The target is a carboxymuconolactone decarboxylase family protein from Chloroflexota. The site considered here combines several helices with a proline-rich loop and a stretch near the C terminus.

Target sequence: MDTREARLERGRARRRELWGPEPPLDPSDPAYELQELMTEVLFGEVWSRPGLDVRSREIATLAALTVLGREPQLRSHIQAALNIGLTRQEITEILMQMAFYGGLPAALNALRVAREVFTERGIQAERLS

The binder was a nanobody of 122 residues, numbered sequentially here rather than by an antibody scheme.

Starting sequence: QVQLQESGGGLVQAGGSLRLSCAASGTLKNIYRMGWYRQAPGKERELVAGIYSDGSTNYADSVKGRFTISRDNAKNTVYLQMNSLKPEDTAVYYCAVLKWEYDGMWYKTLYWGQGTQVTVSS

The two are predicted to dock like this:
């Protein structure tokens, strides 16, 4: 039987794979219970389903966050994408492609966010060929 | 939200040494890494050295063995000891703090100092 604690533990392990150790959330934060639900259900169930691997889930997530203009979440997921092995070139290709599904400003804003993350990591720019 | 004050830059002859300091103030919880970047004219800003919250360090290959990063946690200050300086080390050096931020999801953000010039003459 899959218990709530088992789902939470699985979600924490998935988050650690994506971001490494994260700071604890303050229990008084208005989003505290939603964050626990995200750990349990989003990461413990959805991201842990065997039908799509973690890399492909991250690609889909990057695309969605770019089109929707969710820059804090996009920054977090670009950082996760690098952690699980997507390259600078792959991330750039994903975001650039969204110019034609979410518009040029959304893609350009996303590419700015990506450049900031690449600088953070010490990843040098190369022109795409 | 985070303020960084750099000091210690200047002009030095090749083979010389400098020690950069950076004092951090403001909202300092959840720091992931403190470090130094540099930017030479016409080049991208590059990570030179970082020190993580667990005390581990990382260096660019070009400075490994010559530069040493350290920190004083009581003063929230990070130092870069630069020995055996070469003309190619000439750049503006930026202190940077990478910390976790929260806005519906945890992410990391860099906060930058204003930079200090290091010039190494041949």
């Amino acid at each position: 039987m899959d218990t709530r604690e088992a789902r939470l533990e699985r979600g924490r392990a998935r988050r650690r794979e994506l971001w490494g150790p994260e700071p604890p959330l303050d229990p008084s934060d208005p989003a505290y219970e939603l964050q626990e639900l995200m750990t349990e259900v989003l990461f413990g169930e959805v991201w842990s389903r065997p039908g799509l691997d973690v890399r492909s889930r991250e690609i889909a997530t990057l695309a969605a966050l770019t089109v929707l203009g969710r820059e804090p979440q996009l920054r977090s997921h670009i950082q996760a994408a690098l952690n699980i092995g997507l390259t600078r070139q792959e991330i750039t290709e994903i975001l650039m492609q969204m110019a034609f599904y979410g518009g040029l400003p959304a893609a350009l804003n996303a590419l700015r966010v990506a450049r900031e993350v690449f600088t953070e990591r010490g990843i040098q720019a190369e022109r795409l060929s | 939200q985070v303020q960084l004050q750099e000091s210690g830059g200047g002009l030095v002859q090749a083979g010389g040494s400098l020690r950069l300091s950076c004092a951090a103030s403001g909202t300092l919880k959840n720091i992931y890494r403190m470090g130094w970047y540099r930017q030479a004219p016409g080049k991208e800003r590059e990570l030179v050295a970082g020190i993580y919250s667990d005390g581990s360090t990382n260096y660019a290959d070009s400075v490994k063995g010559r530069f040493t990063i350290s920190r004083d946690n009581a003063k929230n200050t990070v130092y870069l000891q630069m020995n055996s300086l070469k003309p190619e080390d000439t750049a503006v050096y930026y202190c940077a703090v990478l910390k976790w931020e929260y806005d519906g999801m945890w992410y990391k953000t860099l906060y930058w100092g204003q930079g200090t010039q290091v010039t190494v003459s041949s």

All structures were modelled, and every effect on binding was predicted from those models, not measured. Each design was made from the best one so far, the baseline, and compared with it.

The first design made the substitution T109F in the binder's CDR3, where threonine only grazed target R75. The predicted effect was positive, and F109 entered the baseline. Its ring packed against R75, probably because a broad aromatic face suits arginine's long chain and flat, charged tip.

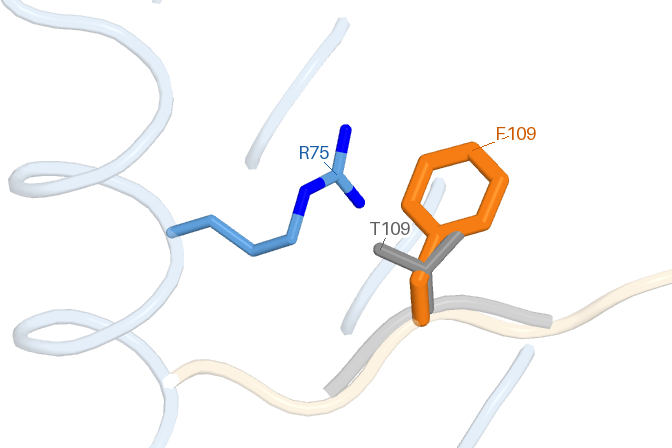
T109F beside target R75, with the old side chain gray, the new one orange and target residues blue. In every panel, a dashed line is a polar contact in that particular model; the text counts only contacts that most of the models share.

Next came L98F and Y102R in CDR3. L98 lay against target E120, while Y102 rested on target L25 and hydrogen-bonded to Q35. The pair was expected to reduce affinity sharply, and no reliable binding arrangement emerged. Extra bulk at 98 or a charge beside the target's leucine could have been responsible.

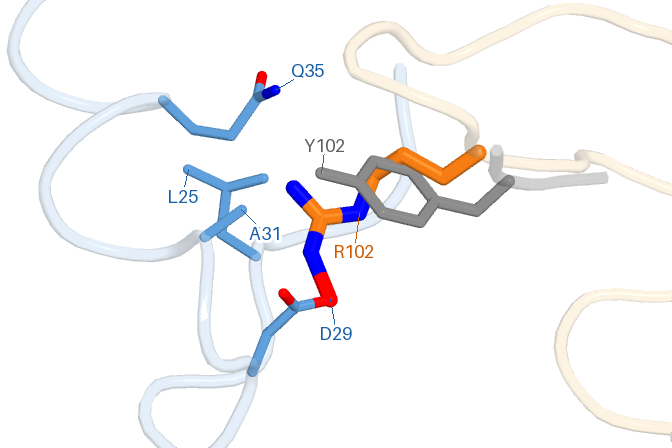
Y102R with target L25, D29, A31 and Q35.

Another design combined Y102N, at that same tyrosine, with R33Y in CDR1, where arginine hydrogen-bonded to the backbone of target E120. The predicted effect was strongly negative. The binder shifted, placing Y33 on target P23 and N102 on P72. Framework Y37 lost its hydrogen bonds to the target's T119 and E120 backbone, and L98 left E120, suggesting that this edge of the interface had come loose.

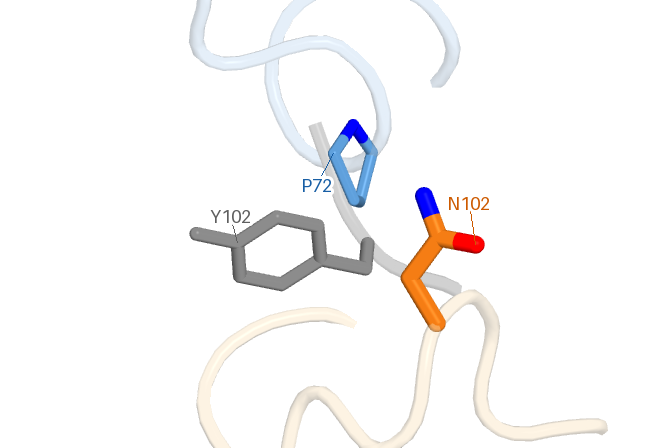
Y102N near target P72, with the two binders superimposed.

Y102I was then paired with D103N. The tyrosine contacted target L25 and Q35, and the aspartate sat on target P72, its backbone hydrogen-bonded to Q73. This design was expected to enhance affinity and became the baseline. I102 only brushed the tyrosine's partners, N103 kept the aspartate's contacts, and binder M105 gained packing against target M38. A smaller side chain at 102 or a neutral one at 103 may have let the loop settle better.

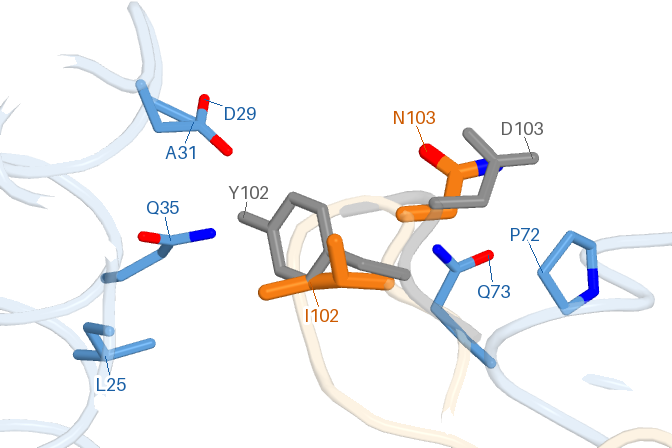
Y102I and D103N with target L25, Q35, P72 and Q73.

L110N replaced a CDR3 leucine that leaned on target E120. It was predicted to destabilize the complex severely, and the binder could not be placed with confidence. Glutamate has a nonpolar stem beneath its charge, which leucine probably covered better than polar asparagine could.

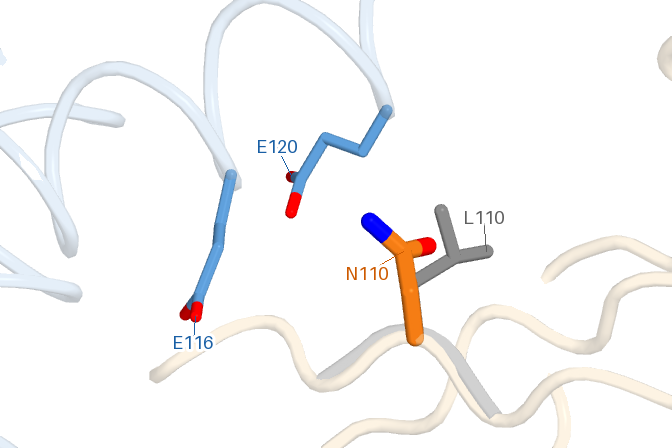
L110N overlaid on the baseline, near target E116 and E120.

K108E reversed a charge in CDR3. The lysine packed on target Q79 and hydrogen-bonded to it through its backbone, while lying near the positive R121. A large loss of affinity was predicted, with no dependable pose. Relieving repulsion sounds helpful, but the target's acidic E120 was also nearby and may have disfavored a glutamate.

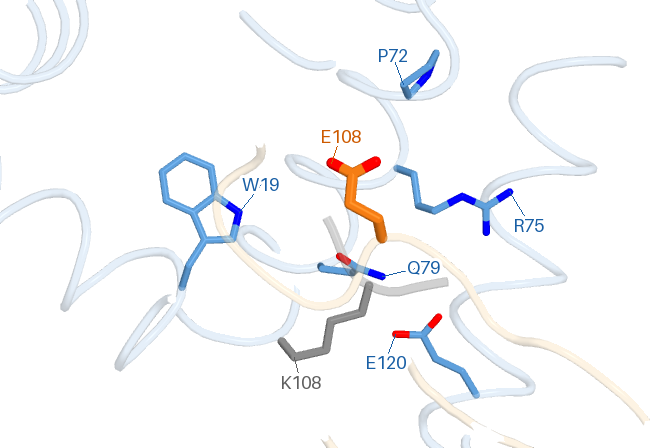
K108E overlaid on the baseline, with target W19, P72, R75, Q79 and E120.

The next substitutions were N30Y in CDR1 and N58M in CDR2. N30 touched target P23, whereas N58 had no consistent partner. Together they were predicted to stabilize the complex, and both were carried forward. Y30 extended across target P23 and P24, although binder K108 stopped packing on Q79. Aromatic rings stack well on prolines and M58 made no lasting contact, so tyrosine was the likelier contributor, though it was not tested alone.

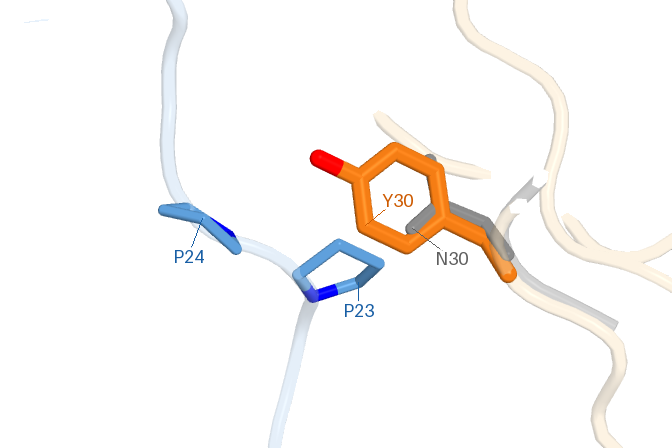
N30Y with target P23 and P24.

W100T and F109E changed two CDR3 aromatics, one lying on target E22 and P23, the other on R75. The predicted effect was heavily negative, and the model gave no trustworthy pose. Losing both broad packing surfaces probably cost more than any attraction between glutamate and R75 could repay.

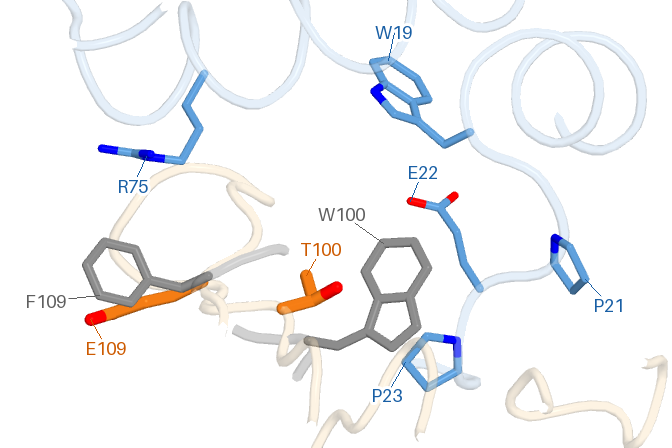
W100T and F109E with target W19, P21, E22, P23 and R75.

R33G and L98T altered two partners of target E120: the arginine bonded to its backbone and the leucine packed against it. Affinity was expected to fall steeply. The binder moved, with G33 skimming target I123 and T98 packing on I123 and Q124 and hydrogen-bonding to the latter. Binder Y32, Y37 and L47 also found contacts on this stretch, but Y37 lost target T119. The new contacts apparently could not replace the original ones.

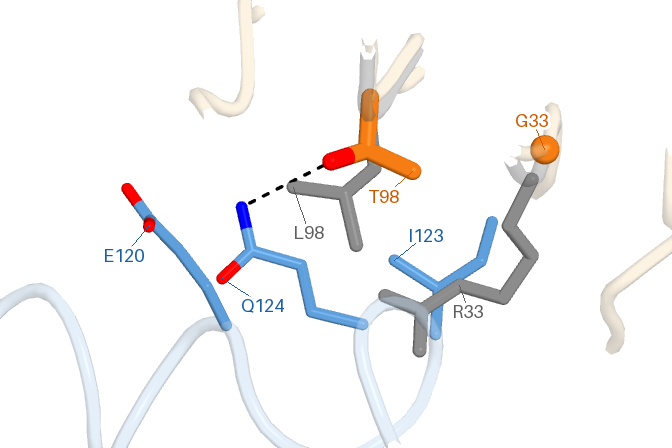
L98T and R33G with target E120, I123 and Q124.

R33N, on its own, shortened the side chain that reached the backbone of target E120. It was predicted to destabilize the complex greatly. In a shifted pose, N33 packed on target I123 and bonded to its backbone, while binder Y37 lost its bond to E120. Arginine's reach therefore seemed to hold this region in register, consistent with the shifts seen in the tyrosine and glycine designs.

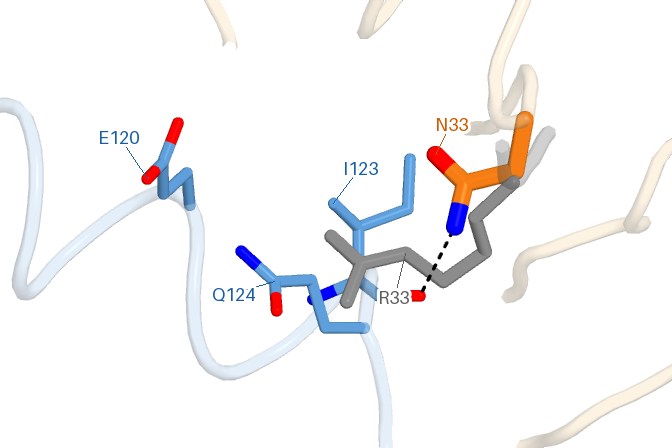
R33N with target E120, I123 and Q124.

Y30N and N103D restored two starting residues, replacing the tyrosine on target P23 and P24 and the asparagine at P72 and Q73. The predicted effect was strongly negative, with no convincing pose. This supported the value of at least one of Y30 and N103, although the earlier contacts did not explain so large a drop.

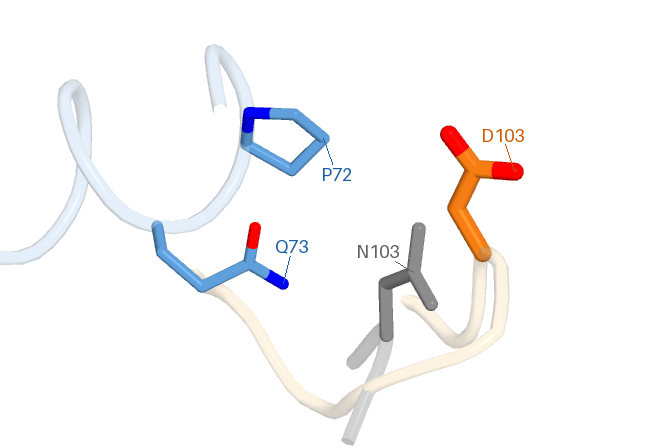
N103D with target P72 and Q73.

F109D put an acid in place of the ring on target R75. It was expected to reduce affinity. D109 did form a salt bridge with R75, and binder K108 packed on Q79 again. An exposed salt bridge competes with water, so it may have been worth less than the aromatic packing it replaced.

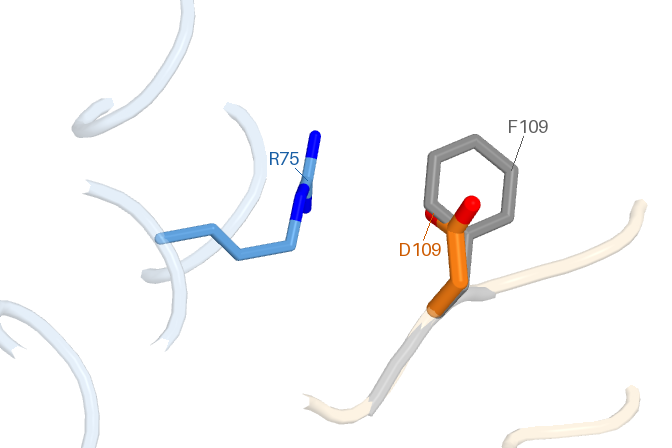
F109D with target R75.

Y30R and L98I changed the binder residues lying on the target's P23 and P24 and on its E120, respectively. A major loss of stability was predicted. R30 touched P23 but not P24, I98 still met E120, and binder K108 regained its Q79 packing. Poorer proline coverage or isoleucine's different branching may have hurt, but these modest contact changes did not account for the size of the effect.

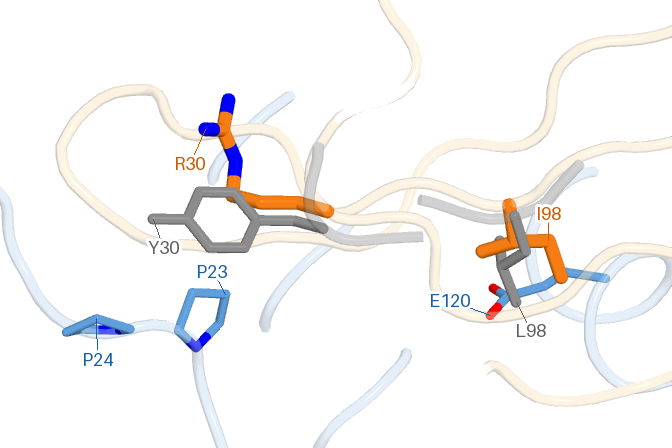
Y30R and L98I with target P23, P24 and E120.

Y30F and F109H exchanged the rings on the target's proline pair and on R75 for other aromatics. The predicted effect was negative. F30 kept only P23 and H109 scarcely reached R75, although binder K108 again packed on Q79. Both replacements were smaller, so either may have covered its patch less well.

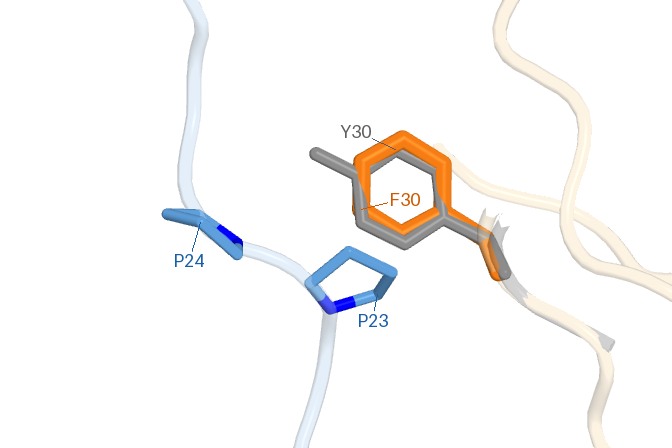
Y30F with target P23 and P24.

M105G removed a CDR3 side chain nestled among target W19, M38 and H77. This was expected to reduce affinity. Glycine made only a glancing contact with target Q35, presumably leaving the methionine's largely nonpolar pocket empty and the loop more flexible.

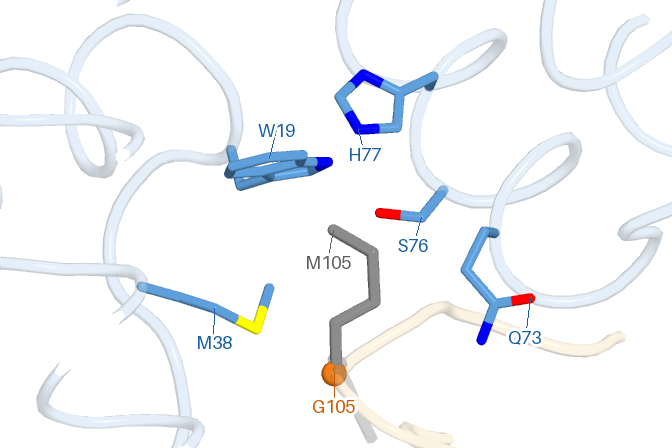
M105G with target W19, M38, Q73, S76 and H77.

L110F enlarged the leucine resting on target E120. It was predicted to destabilize the complex severely and yielded no reliable arrangement. Taken with the asparagine result, this suggested that the position needed leucine's size and shape as well as its nonpolar character.

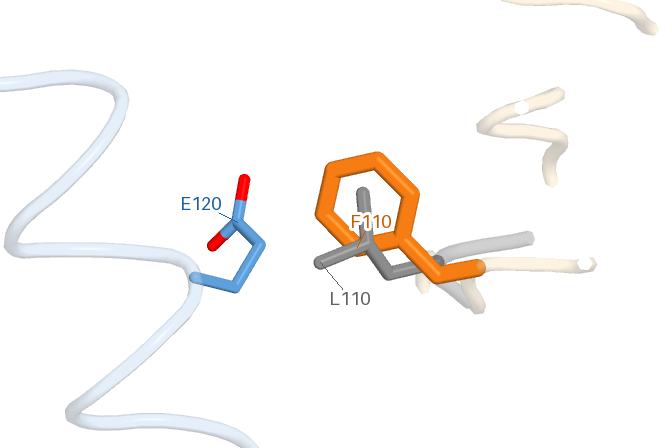
L110F with target E120.

G104S and Y107H came together in CDR3. The glycine's backbone hydrogen-bonded to target Q35, and the tyrosine spanned target P72, R75 and S76. The predicted effect was strongly negative. Both new residues kept those partners, but the pose shifted and binder R33 formed a salt bridge with target E126. Serine may have strained the turn, or histidine packed less well; the contacts did not distinguish these possibilities.

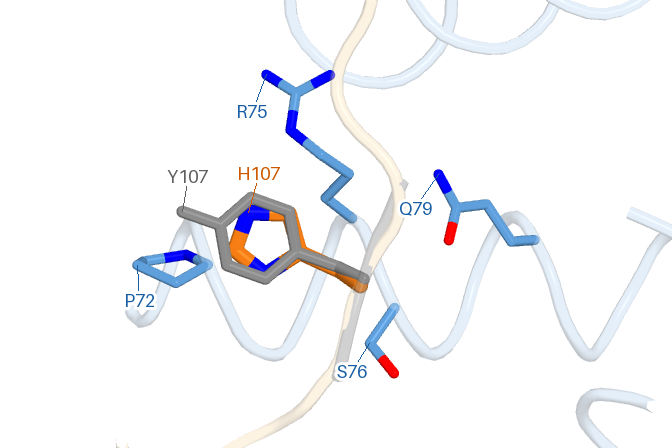
Y107H with target P72, R75, S76 and Q79.

I102L and K108V replaced the isoleucine brushing target L25 and Q35 and the lysine near R121 whose backbone bonded to Q79. Affinity was expected to drop sharply, and no credible pose was found. The cause remained unclear, though the earlier K108E result made loss of the lysine a plausible suspect.

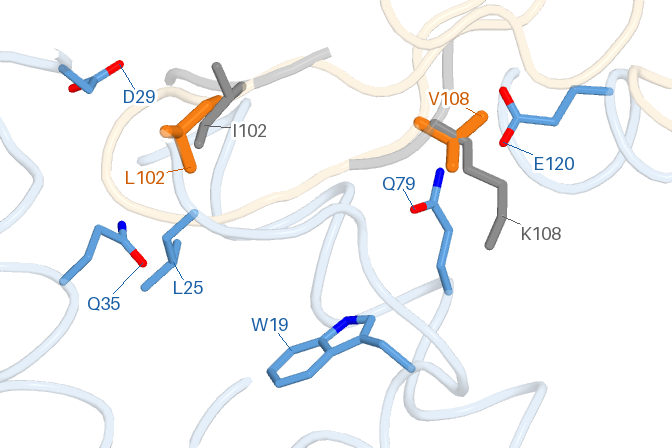
K108V and I102L with target W19, L25, D29, Q35, Q79 and E120.

The best design overall carried N30Y, N58M, Y102I, D103N and T109F. It was predicted to bind far more strongly than the starting nanobody, with a confidently modelled interface.

Final sequence: QVQLQESGGGLVQAGGSLRLSCAASGTLKYIYRMGWYRQAPGKERELVAGIYSDGSTMYADSVKGRFTISRDNAKNTVYLQMNSLKPEDTAVYYCAVLKWEINGMWYKFLYWGQGTQVTVSS

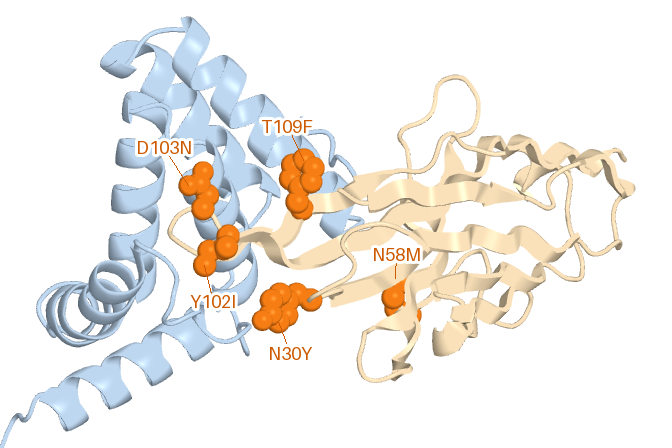
The final complex, with the target pale blue, the binder pale orange and side chains that differ from the start as orange spheres.

Against this target, the predictions favor broad packing surfaces held in place by backbone hydrogen bonds. The target's E22 to P24 loop suits aromatics, supplied by binder Y30, W100 and the unvaried W106. Target R75 favors phenylalanine at binder 109, with Y107 alongside, and the pocket of target W19, M38 and H77 suits a nonpolar side chain such as binder M105. Around target T119 and E120, the predictions favor keeping binder R33 and Y37 as hydrogen-bond donors and leucines at 98 and 110. They also favor the binder's I102 and N103 as a pair, and retaining G104 and K108, though the evidence for 98, 100, 104 and 107 came only from combined substitutions.

The changes to avoid are shortening binder R33, replacing L110 with a polar or bulkier residue, emptying the M105 pocket, and placing acids at 108 or 109 simply because a target arginine is nearby.